Mutations in a minibinder designed against a DUF3168 domain-containing protein

The target is a DUF3168 domain-containing protein from Acuticoccus.

Target sequence: MSDARHALLAEVHRVLLADGTLGSLLAGPGVFDGVPQGAAYPFVSIGEVRSGALDGDDPPTVEHRIELIVNSRAAGRREASDIADRVRMVLEGEAMAPAGHRMVSMRHRDTDVTASRDGRAYRARLRFRALTEAN

Starting binder sequence: EREFKSGENVTVTLEEFLELLRNLPTLAENGLELTVRLYEDGLEIQVIISNGRAHLEVDAPDGADYAGIIDLDKDPIEQVAEAVEEVAERAR

Predicted structure:
């Protein structure tokens, strides 16, 4: 189960970094599992991740709930929204092959876009459900 | 009669979806790999056959959802109906 989570997150990170269009929207590499101090805006980070086996399987299908966070300091919501749209397109559109596993599904559930208190930053939180099986 | 083939990722009618469910144990036992989708009552209902198993996903527009495995030793239609009712209740 934790092995499936690690494999999935590594693959998510890989496909996002490999996408040239997303790369053109971000500063530097711009996709982080852990956000370094002083990261240049805009960037994408991996947020909360929860994984659990679905009942009735042997070997189990693992359900993952993954949060990705777009961080923007543009004057309005457009930059965060454009990046979020591309992240969604990549994760739902790319063939992913987590090491030692196969993807059953990757599905976008929702996106929230919020402004910071001072209105100088925007954050888009994308939530996904993924199902994986061990090879 | 609808014949499902490995590799399909398709949206179908209710009648075609029910035909899938009636044949589900056979399709899974025969090793088909496919995704079949039904839009019904504002919900998206998917059955995904992979690795000899039938996965069920139900999604509402407001984010209420279900993911599980269809027990092929029991009636698939009853199991899908139960999941759909559960998501519909949570979506309200």
């Amino acid at each position: 189960m934790s092995d499936a989570r690690h494999a999935l997150l590594a693959e998510v990170h890989r496909v996002l970094l490999a996408d040239g269009t997303l790369g053109s929207l971000l500063a530097g590499p711009g996709v982080f599992d852990g956000v370094p101090q002083g990261a240049a805006y805009p960037f994408v980070s991996i947020g909360e991740v929860r994984s659990g086996a679905l009942d009735g399987d042997d070997p189990p299908t693992v359900e993952h709930r993954i949060e990705l966070i777009v961080n923007s300091r543009a004057a309005g919501r457009r930059e965060a929204s454009d990046i979020a749209d591309r992240v969604r397109m990549v994760l739902e559109g790319e063939a992913m092959a987590p090491a030692g596993h196969r993807m059953v599904s990757m599905r976008h559930r929702d996106t929230d876009v919020t402004a910071s208190r001072d209105g100088r930053a925007y954050r888009a939180r994308l939530r996904f459900r993924a199902l994986t099986e061990a090879n | 009669e609808r014949e499902f083939k490995s590799g399909e990722n398709v949206t179908v009618t209710l009648e075609e979806f029910l035909e899938l469910l009636r044949n589900l144990p056979t399709l899974a036992e025969n090793g088909l790999e496919l995704t079949v989708r039904l839009y019904e009552d504002g919900l998206e209902i998917q059955v995904i056959i992979s690795n000899g198993r039938a996965h069920l996903e139900v999604d509402a527009p407001d984010g209420a959802d279900y993911a599980g495995i269809i027990d092929l030793d029991k009636d698939p239609i009853e199991q899908v109906a139960e999941a759909v009712e559960e998501v519909a209740e949570r979506a309200r």

All structures and binding effects described here are model predictions, and experiments might show otherwise.

Round 1. Ala67→Pro is expected to reduce affinity. Ala67, on the binder's fifth strand, only grazes target Leu54, Glu63, Arg129 and Leu131. Proline packs against Arg129, and binder Asn51 comes to rest on target Arg102, but binder Ser50 loses its hydrogen bond to target Glu133. Proline lacks a backbone NH and fits poorly in strands, so it may disturb the sheet. The starting design remains the parent sequence.

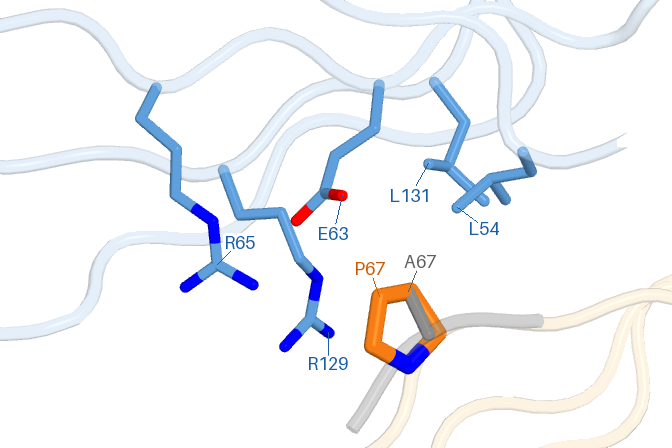
Ala67→Pro near target Leu54, Glu63, Arg129 and Leu131, with the old side chain in gray, the new one in orange and target residues in blue. In every panel, a dashed line is a polar contact in that particular model; the text goes by what most predictions agree on, which may be fewer bonds.

Round 2. With Tyr66→Phe/Ala67→Val, predicted affinity is higher. Val67 packs against target Leu54, Arg129 and Leu131, which alanine hardly reached, although binder Glu57 no longer packs on Leu131. Phe66 gives up the tyrosine's faint contact with Arg129. Valine is hydrophobic and well suited to strands, making it the likelier contributor, but neither mutation is tested alone. Both enter the parent sequence.

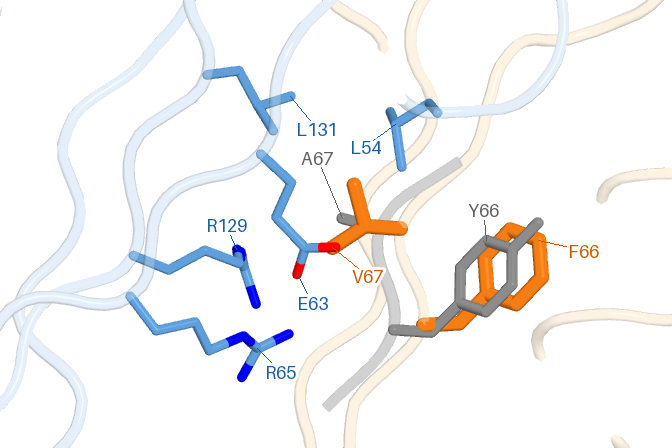
Tyr66→Phe/Ala67→Val with target Leu54, Glu63, Arg129 and Leu131.

Round 3. His55→Tyr is expected to enhance affinity. On the binder's fourth strand, histidine lies against target Thr61 and Val104 and hydrogen-bonds to Glu133. Tyrosine keeps these interactions, extends its packing to Leu54, Leu131 and Glu133, and adds a hydrogen bond to Thr61. A larger ring with a polar tip seems to match this partly hydrophobic, partly polar patch, outweighing the loss of binder Arg53's salt bridge to Glu133. Tyr55 is carried forward.

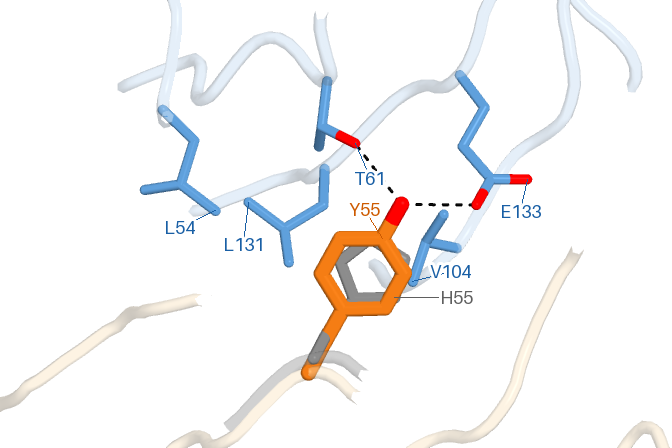
His55→Tyr with target Leu54, Thr61, Val104, Leu131 and Glu133.

Round 4. Leu27→Arg/Glu57→Ile leaves predicted affinity about the same. Binder position 27, in the first helix, makes no lasting target contact with either side chain. On the fourth strand, Ile57 trades the glutamate's hydrogen bond to target Ser105 and salt bridge to Arg129 for packing on Leu131. Binder Asp59 and Asp65 also engage target Arg109 more fully, and these gains may offset the lost polar bonds. Neither mutation is kept.

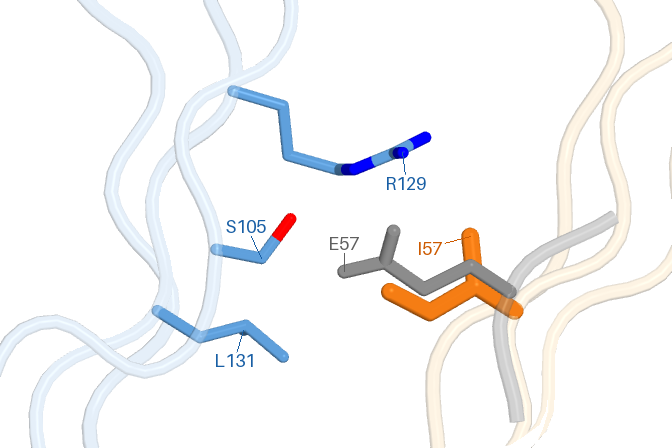
Glu57→Ile with target Ser105, Arg129 and Leu131.

Round 5. For Ser50→Asp/Tyr55→Leu, the predicted effect is strongly negative. Leu55 merely brushes target Val104 and Leu131 and cannot reproduce the tyrosine's hydrogen bonds. Asp50, on the third strand, forms a salt bridge with target Arg102 as binder Glu33 loses its own, but it also puts a negative charge beside target Glu133, serine's former partner. Binder Asn51 and Arg53 form new bonds to Glu133, apparently too little to make up for the lost packing, the repulsion or both. The pair is discarded.

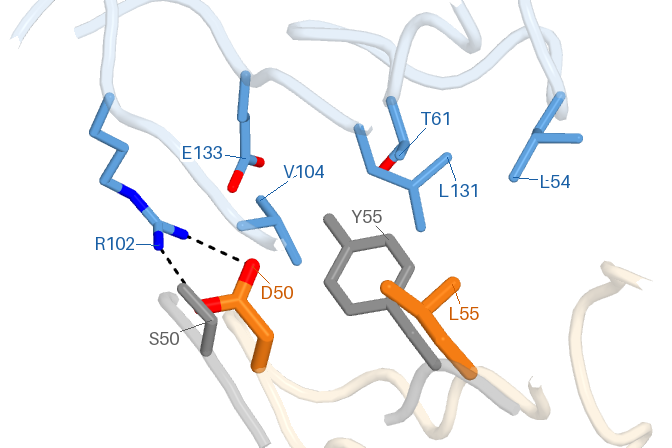
Ser50→Asp/Tyr55→Leu with target Thr61, Arg102, Val104, Leu131 and Glu133.

Round 6. Glu33→Arg is expected neither to help nor to hurt appreciably. Reversing the charge of this binder loop residue removes its salt bridge to target Arg102, and the arginine finds no stable partner. The bridge thus appears to contribute little, as is common for ion pairs exposed to water. The parent sequence retains Glu33.

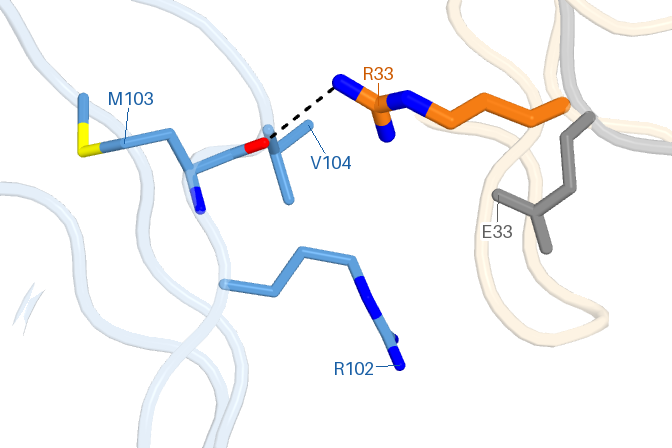
Glu33→Arg with target Arg102, Met103 and Val104.

Round 7. Predicted affinity is essentially unchanged by Gly63→Met/Ile69→Val, both on the fifth strand. Met63 preserves the glycine's backbone hydrogen bond to target Arg109 and adds packing on Arg109 and Asp110. Val69 rests against target Leu54 and Asp55, as isoleucine does. The existing interactions survive, which may explain the tolerance, but the added contact brings no evident net benefit. The mutations are not retained.

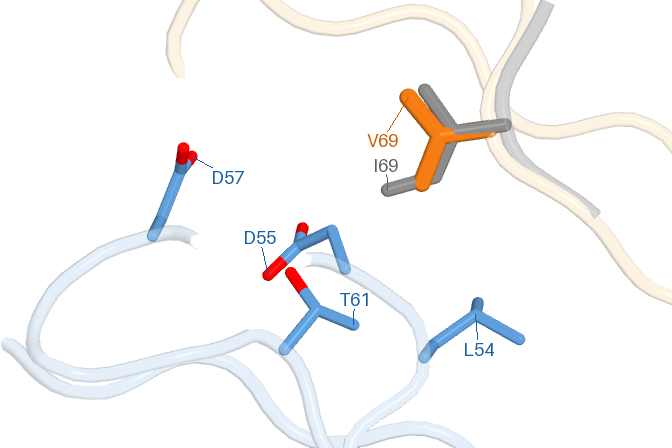
Ile69→Val with target Leu54, Asp55, Asp57 and Thr61.

Round 8. Glu57→Asp is expected to reduce affinity sharply. The shorter side chain loses the hydrogen bond to target Ser105, yet keeps the salt bridge to Arg129 and gains packing and a salt bridge with Arg107. These contacts do not readily explain so large a drop, especially as isoleucine is tolerated without the Ser105 bond. Aspartate's low strand propensity or the placement of its charge closer to the backbone may be responsible. Glu57 stays.

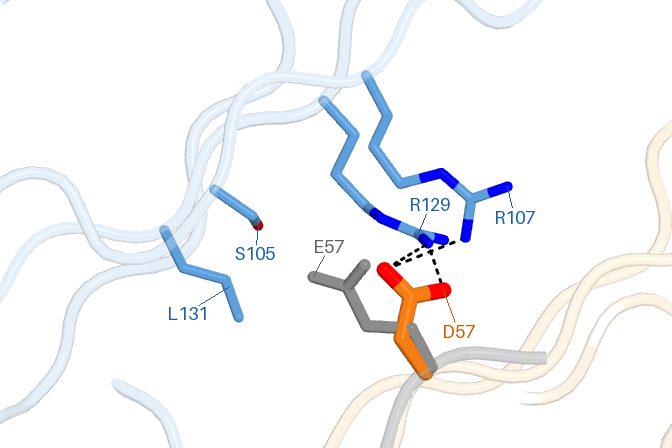
Glu57→Asp with target Ser105, Arg107, Arg129 and Leu131.

Round 9. Tyr55→Trp/Glu57→Lys gives a much lower predicted affinity. No reliable bound arrangement emerges, so new contacts cannot be assigned. Tryptophan may be too bulky for the tyrosine's site between target Thr61, Val104 and Leu131, while lysine would bring a positive charge to where glutamate pairs with target Arg129. Either could be the cause, and the parent sequence is unchanged.

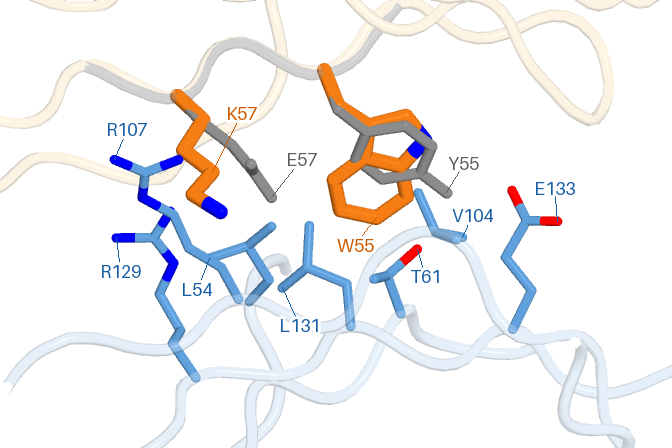
Tyr55→Trp/Glu57→Lys, overlaid on the parent sequence's pose, with target Thr61, Val104, Arg129, Leu131 and Glu133.

Round 10. The predicted effect of Glu44→Lys/Tyr55→Arg is roughly neutral. Lys44, on the third strand, loses the glutamate's salt bridge to target Arg107, which binder Gln46 now hydrogen-bonds. Arg55 still packs on target Val104 and Leu131 and hydrogen-bonds to Thr61, and it forms a salt bridge with Glu133. Nearby, binder Asn51 and Arg53 replace Ser50 as partners of Glu133. Arginine's long stem and polar end seem able to stand in for tyrosine, but the pair is not adopted.

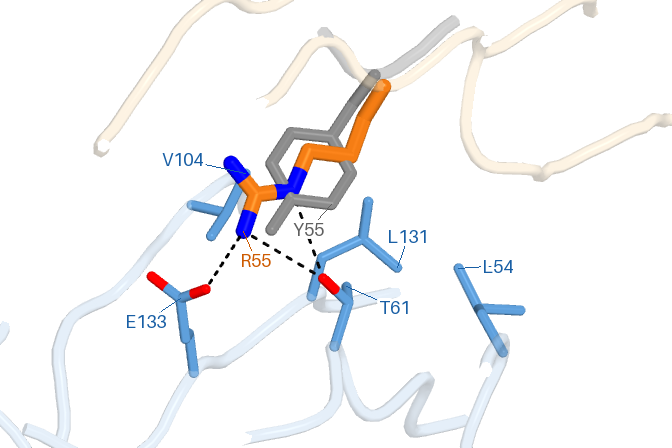
Tyr55→Arg with target Leu54, Thr61, Val104, Leu131 and Glu133.

Round 11. Ser50→Arg/Glu57→Arg is expected to hurt considerably. Arg50 leaves target Glu133 to pack on Val104 and hydrogen-bond to its backbone. Arg57 forms a salt bridge with target Glu63 but sits close to the like charges of target Arg65 and Arg129. Binder Asp59 also loses its hold on target Arg107, and binder Gly63 its backbone bond to Arg109. Repulsion within this arginine-rich patch is a plausible cause, although Arg50 may contribute. Both mutations are dropped.

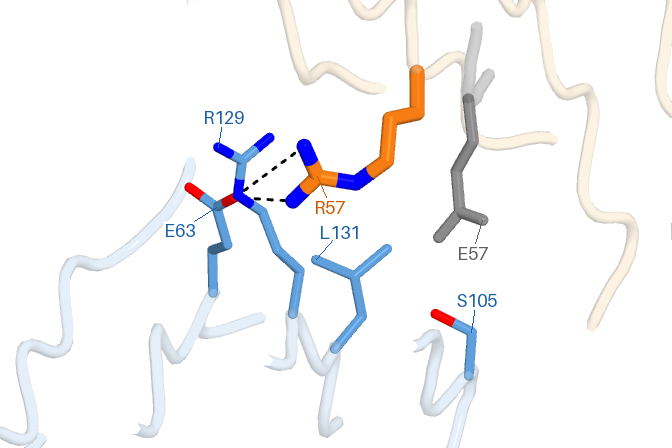
Glu57→Arg with target Glu63, Ser105, Arg129 and Leu131.

Round 12. Predicted affinity falls steeply with Val67→Pro/Ile69→Pro. Pro67 packs on target Glu63, Arg129 and Leu131 but loses Leu54, while Pro69 keeps Leu54 and loses target Asp55. Farther away, the bonds from binder Glu33 to target Arg102, Ser50 to Glu133 and Arg53 to Thr61 all break, though other contacts form. As in round 1, proline probably distorts the fifth strand and shifts its neighbors. The parent sequence keeps Val67 and Ile69.

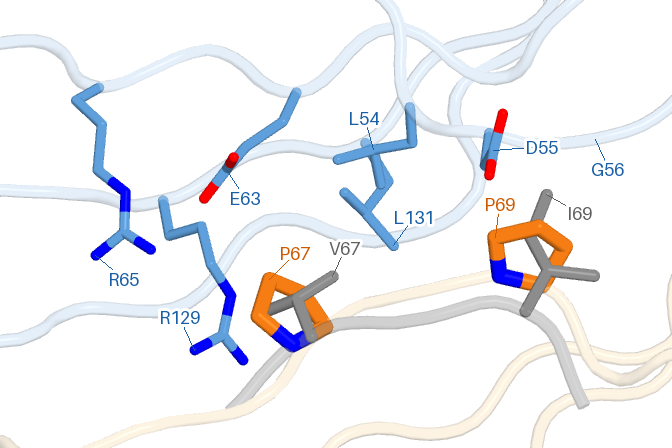
Val67→Pro/Ile69→Pro with target Leu54, Asp55, Glu63, Arg129 and Leu131.

Round 13. Glu57→Tyr/Ile69→Leu has a negative predicted effect. Tyr57 exchanges the polar bonds to target Ser105 and Arg129 for a hydrogen bond to Glu63 and packing on Glu63, Arg129 and Leu131. Leu69 loses target Leu54 and only skims Asp55. Binder Ile48 also lifts off target Val104, and binder Ser50 switches from Glu133 to Arg102. The bulky ring may displace the binder, though the weaker packing at position 69 could also matter. Neither is carried forward.

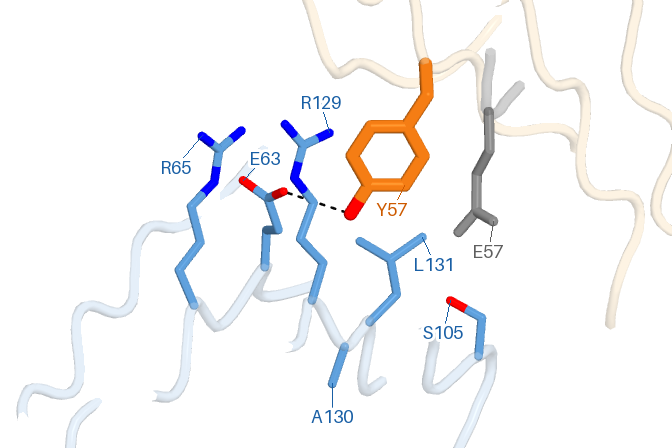
Glu57→Tyr with target Glu63, Ser105, Arg129 and Leu131.

Round 14. Ser50→Met/Glu57→Met is expected to make little difference to affinity. Met50 replaces the hydrogen bond to target Glu133 with packing on Arg102, Val104 and Glu133. Met57 lies along target Arg129 without the glutamate's polar bonds, and binder Asp59 and Asp65 add contacts with target Arg109. As in round 4, packing and adjustments by neighbors seem to compensate for an uncharged residue at position 57. The parent sequence stays as it is.

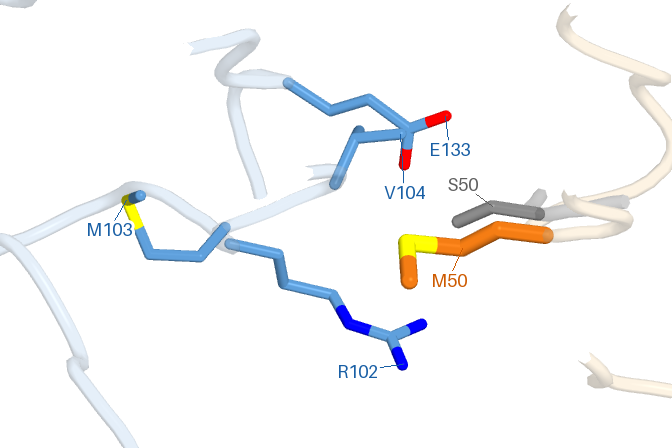
Ser50→Met with target Arg102, Met103, Val104 and Glu133.

Round 15. With Ile48→Leu/Tyr55→Glu, predicted affinity is far lower. The complex cannot be modelled with confidence, so any explanation is tentative. Glu55 would remove the ring that covers target Leu54, Val104 and Leu131 and bring a negative charge toward Glu133. Leucine might also fit Val104 less well than the isoleucine on the binder's third strand. The pair is set aside.

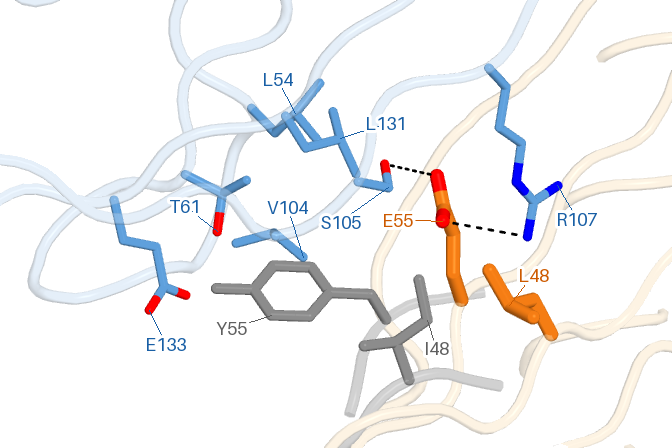
Ile48→Leu/Tyr55→Glu with target Leu54, Thr61, Val104, Leu131 and Glu133.

Round 16. Glu33→Gln/Gly68→Met has no appreciable predicted effect. Gln33 loses the salt bridge to target Arg102, which again appears dispensable. On the fifth strand, Met68 makes only the marginal contact with target Leu54 that glycine does, so its added bulk seems to go unused. Neither mutation is kept.

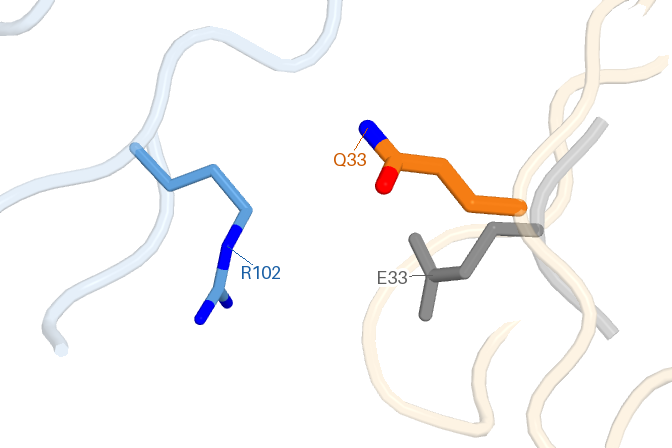
Glu33→Gln with target Arg102.

Round 17. Gln46→Phe/Asp71→Asn is expected to help. Gln46, on the third strand, has no lasting target contact in the parent sequence, whereas phenylalanine packs against target Arg107, possibly with a cation–π attraction. The surrounding salt bridges reorganize: binder Glu44 and Asp59 release Arg107, binder Glu57 takes it up, and Asp59 turns to target Arg109. Loop position 71 stays clear of the target before and after. Phe46 is therefore the more probable source of the gain, though it is not tested alone. Both join the parent sequence.

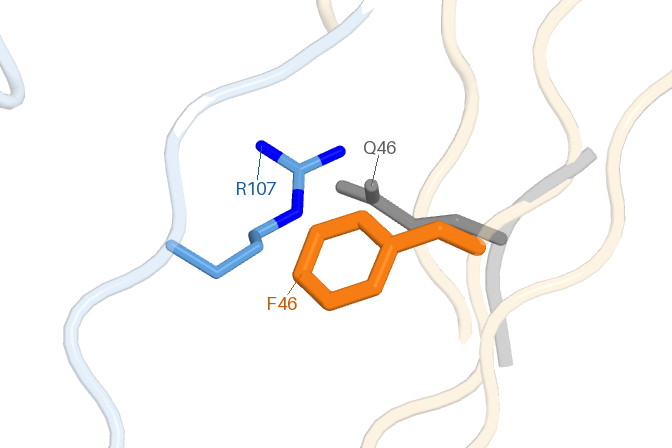
Gln46→Phe with target Arg107.

Round 18. Glu57→Tyr is expected to reduce affinity greatly. In this parent sequence, Glu57 forms salt bridges with target Arg107 and Arg129 and a hydrogen bond with Ser105. Tyrosine forfeits these, despite bonding to target Glu63 and packing on Glu63, Arg107, Arg129 and Leu131. As in round 13, binder Ile48 leaves target Val104 and binder Ser50 leaves Glu133. Made alone here, the mutation suggests that the ring itself unsettles the neighboring interface. Glu57 is retained.

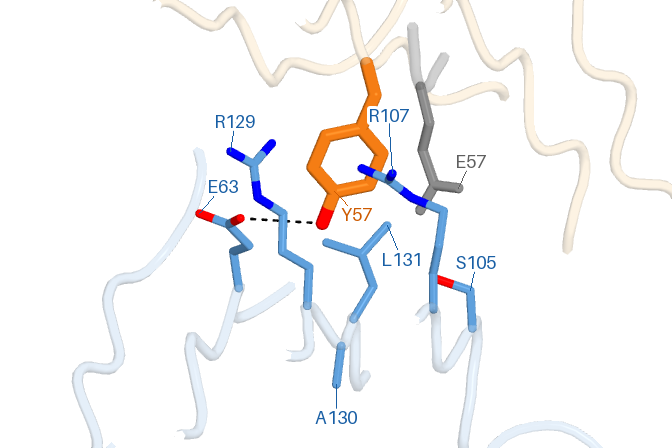
Glu57→Tyr with target Glu63, Ser105, Arg107, Arg129 and Leu131.

The best design is that of round 17, carrying Gln46→Phe/His55→Tyr/Tyr66→Phe/Ala67→Val/Asp71→Asn. Its predicted affinity is much higher than that of the starting design, and its interface is modelled with confidence.

Final binder sequence: EREFKSGENVTVTLEEFLELLRNLPTLAENGLELTVRLYEDGLEIFVIISNGRAYLEVDAPDGADFVGIINLDKDPIEQVAEAVEEVAERAR

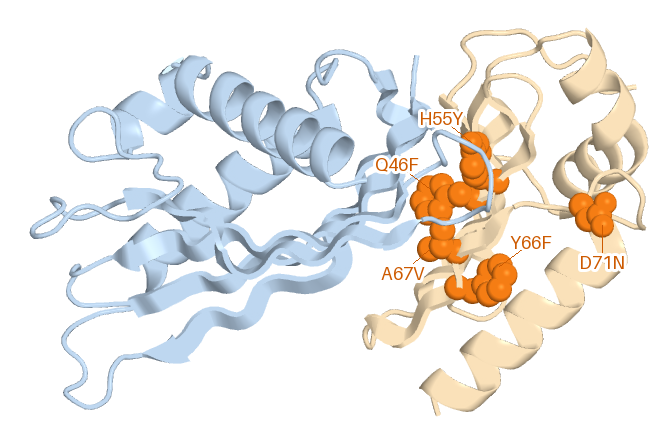
The final complex, with the target in pale blue, the binder in pale orange and the side chains that differ from the start as orange spheres.

Against this target, the predictions favor a binder sheet that covers the hydrophobic residues Leu54, Val104 and Leu131 while satisfying the charges around them. Binder position 55 is best served by a long side chain that both packs and bonds to target Thr61 and Glu133: tyrosine improves on histidine, and arginine appears tolerated. Branched hydrophobic residues at binder positions 48, 67 and 69 complete the cover, and the best design places an aromatic ring at position 46 against target Arg107.

Binder Glu57, Asp59 and Asp65 meet the cluster of target Arg65, Arg107, Arg109 and Arg129, with the binder backbone at positions 60, 63 and 64 also bonding to Arg109. Position 57 favors glutamate, although isoleucine and methionine are tolerated in the pairs tried, and the salt bridge from position 33 seems optional.

The predictions argue against aspartate or tyrosine at binder position 57 and against proline in the fifth strand. On the less certain evidence of paired mutations, they also disfavor a positive charge at 57, leucine, tryptophan or glutamate at 55, and aspartate or arginine at 50.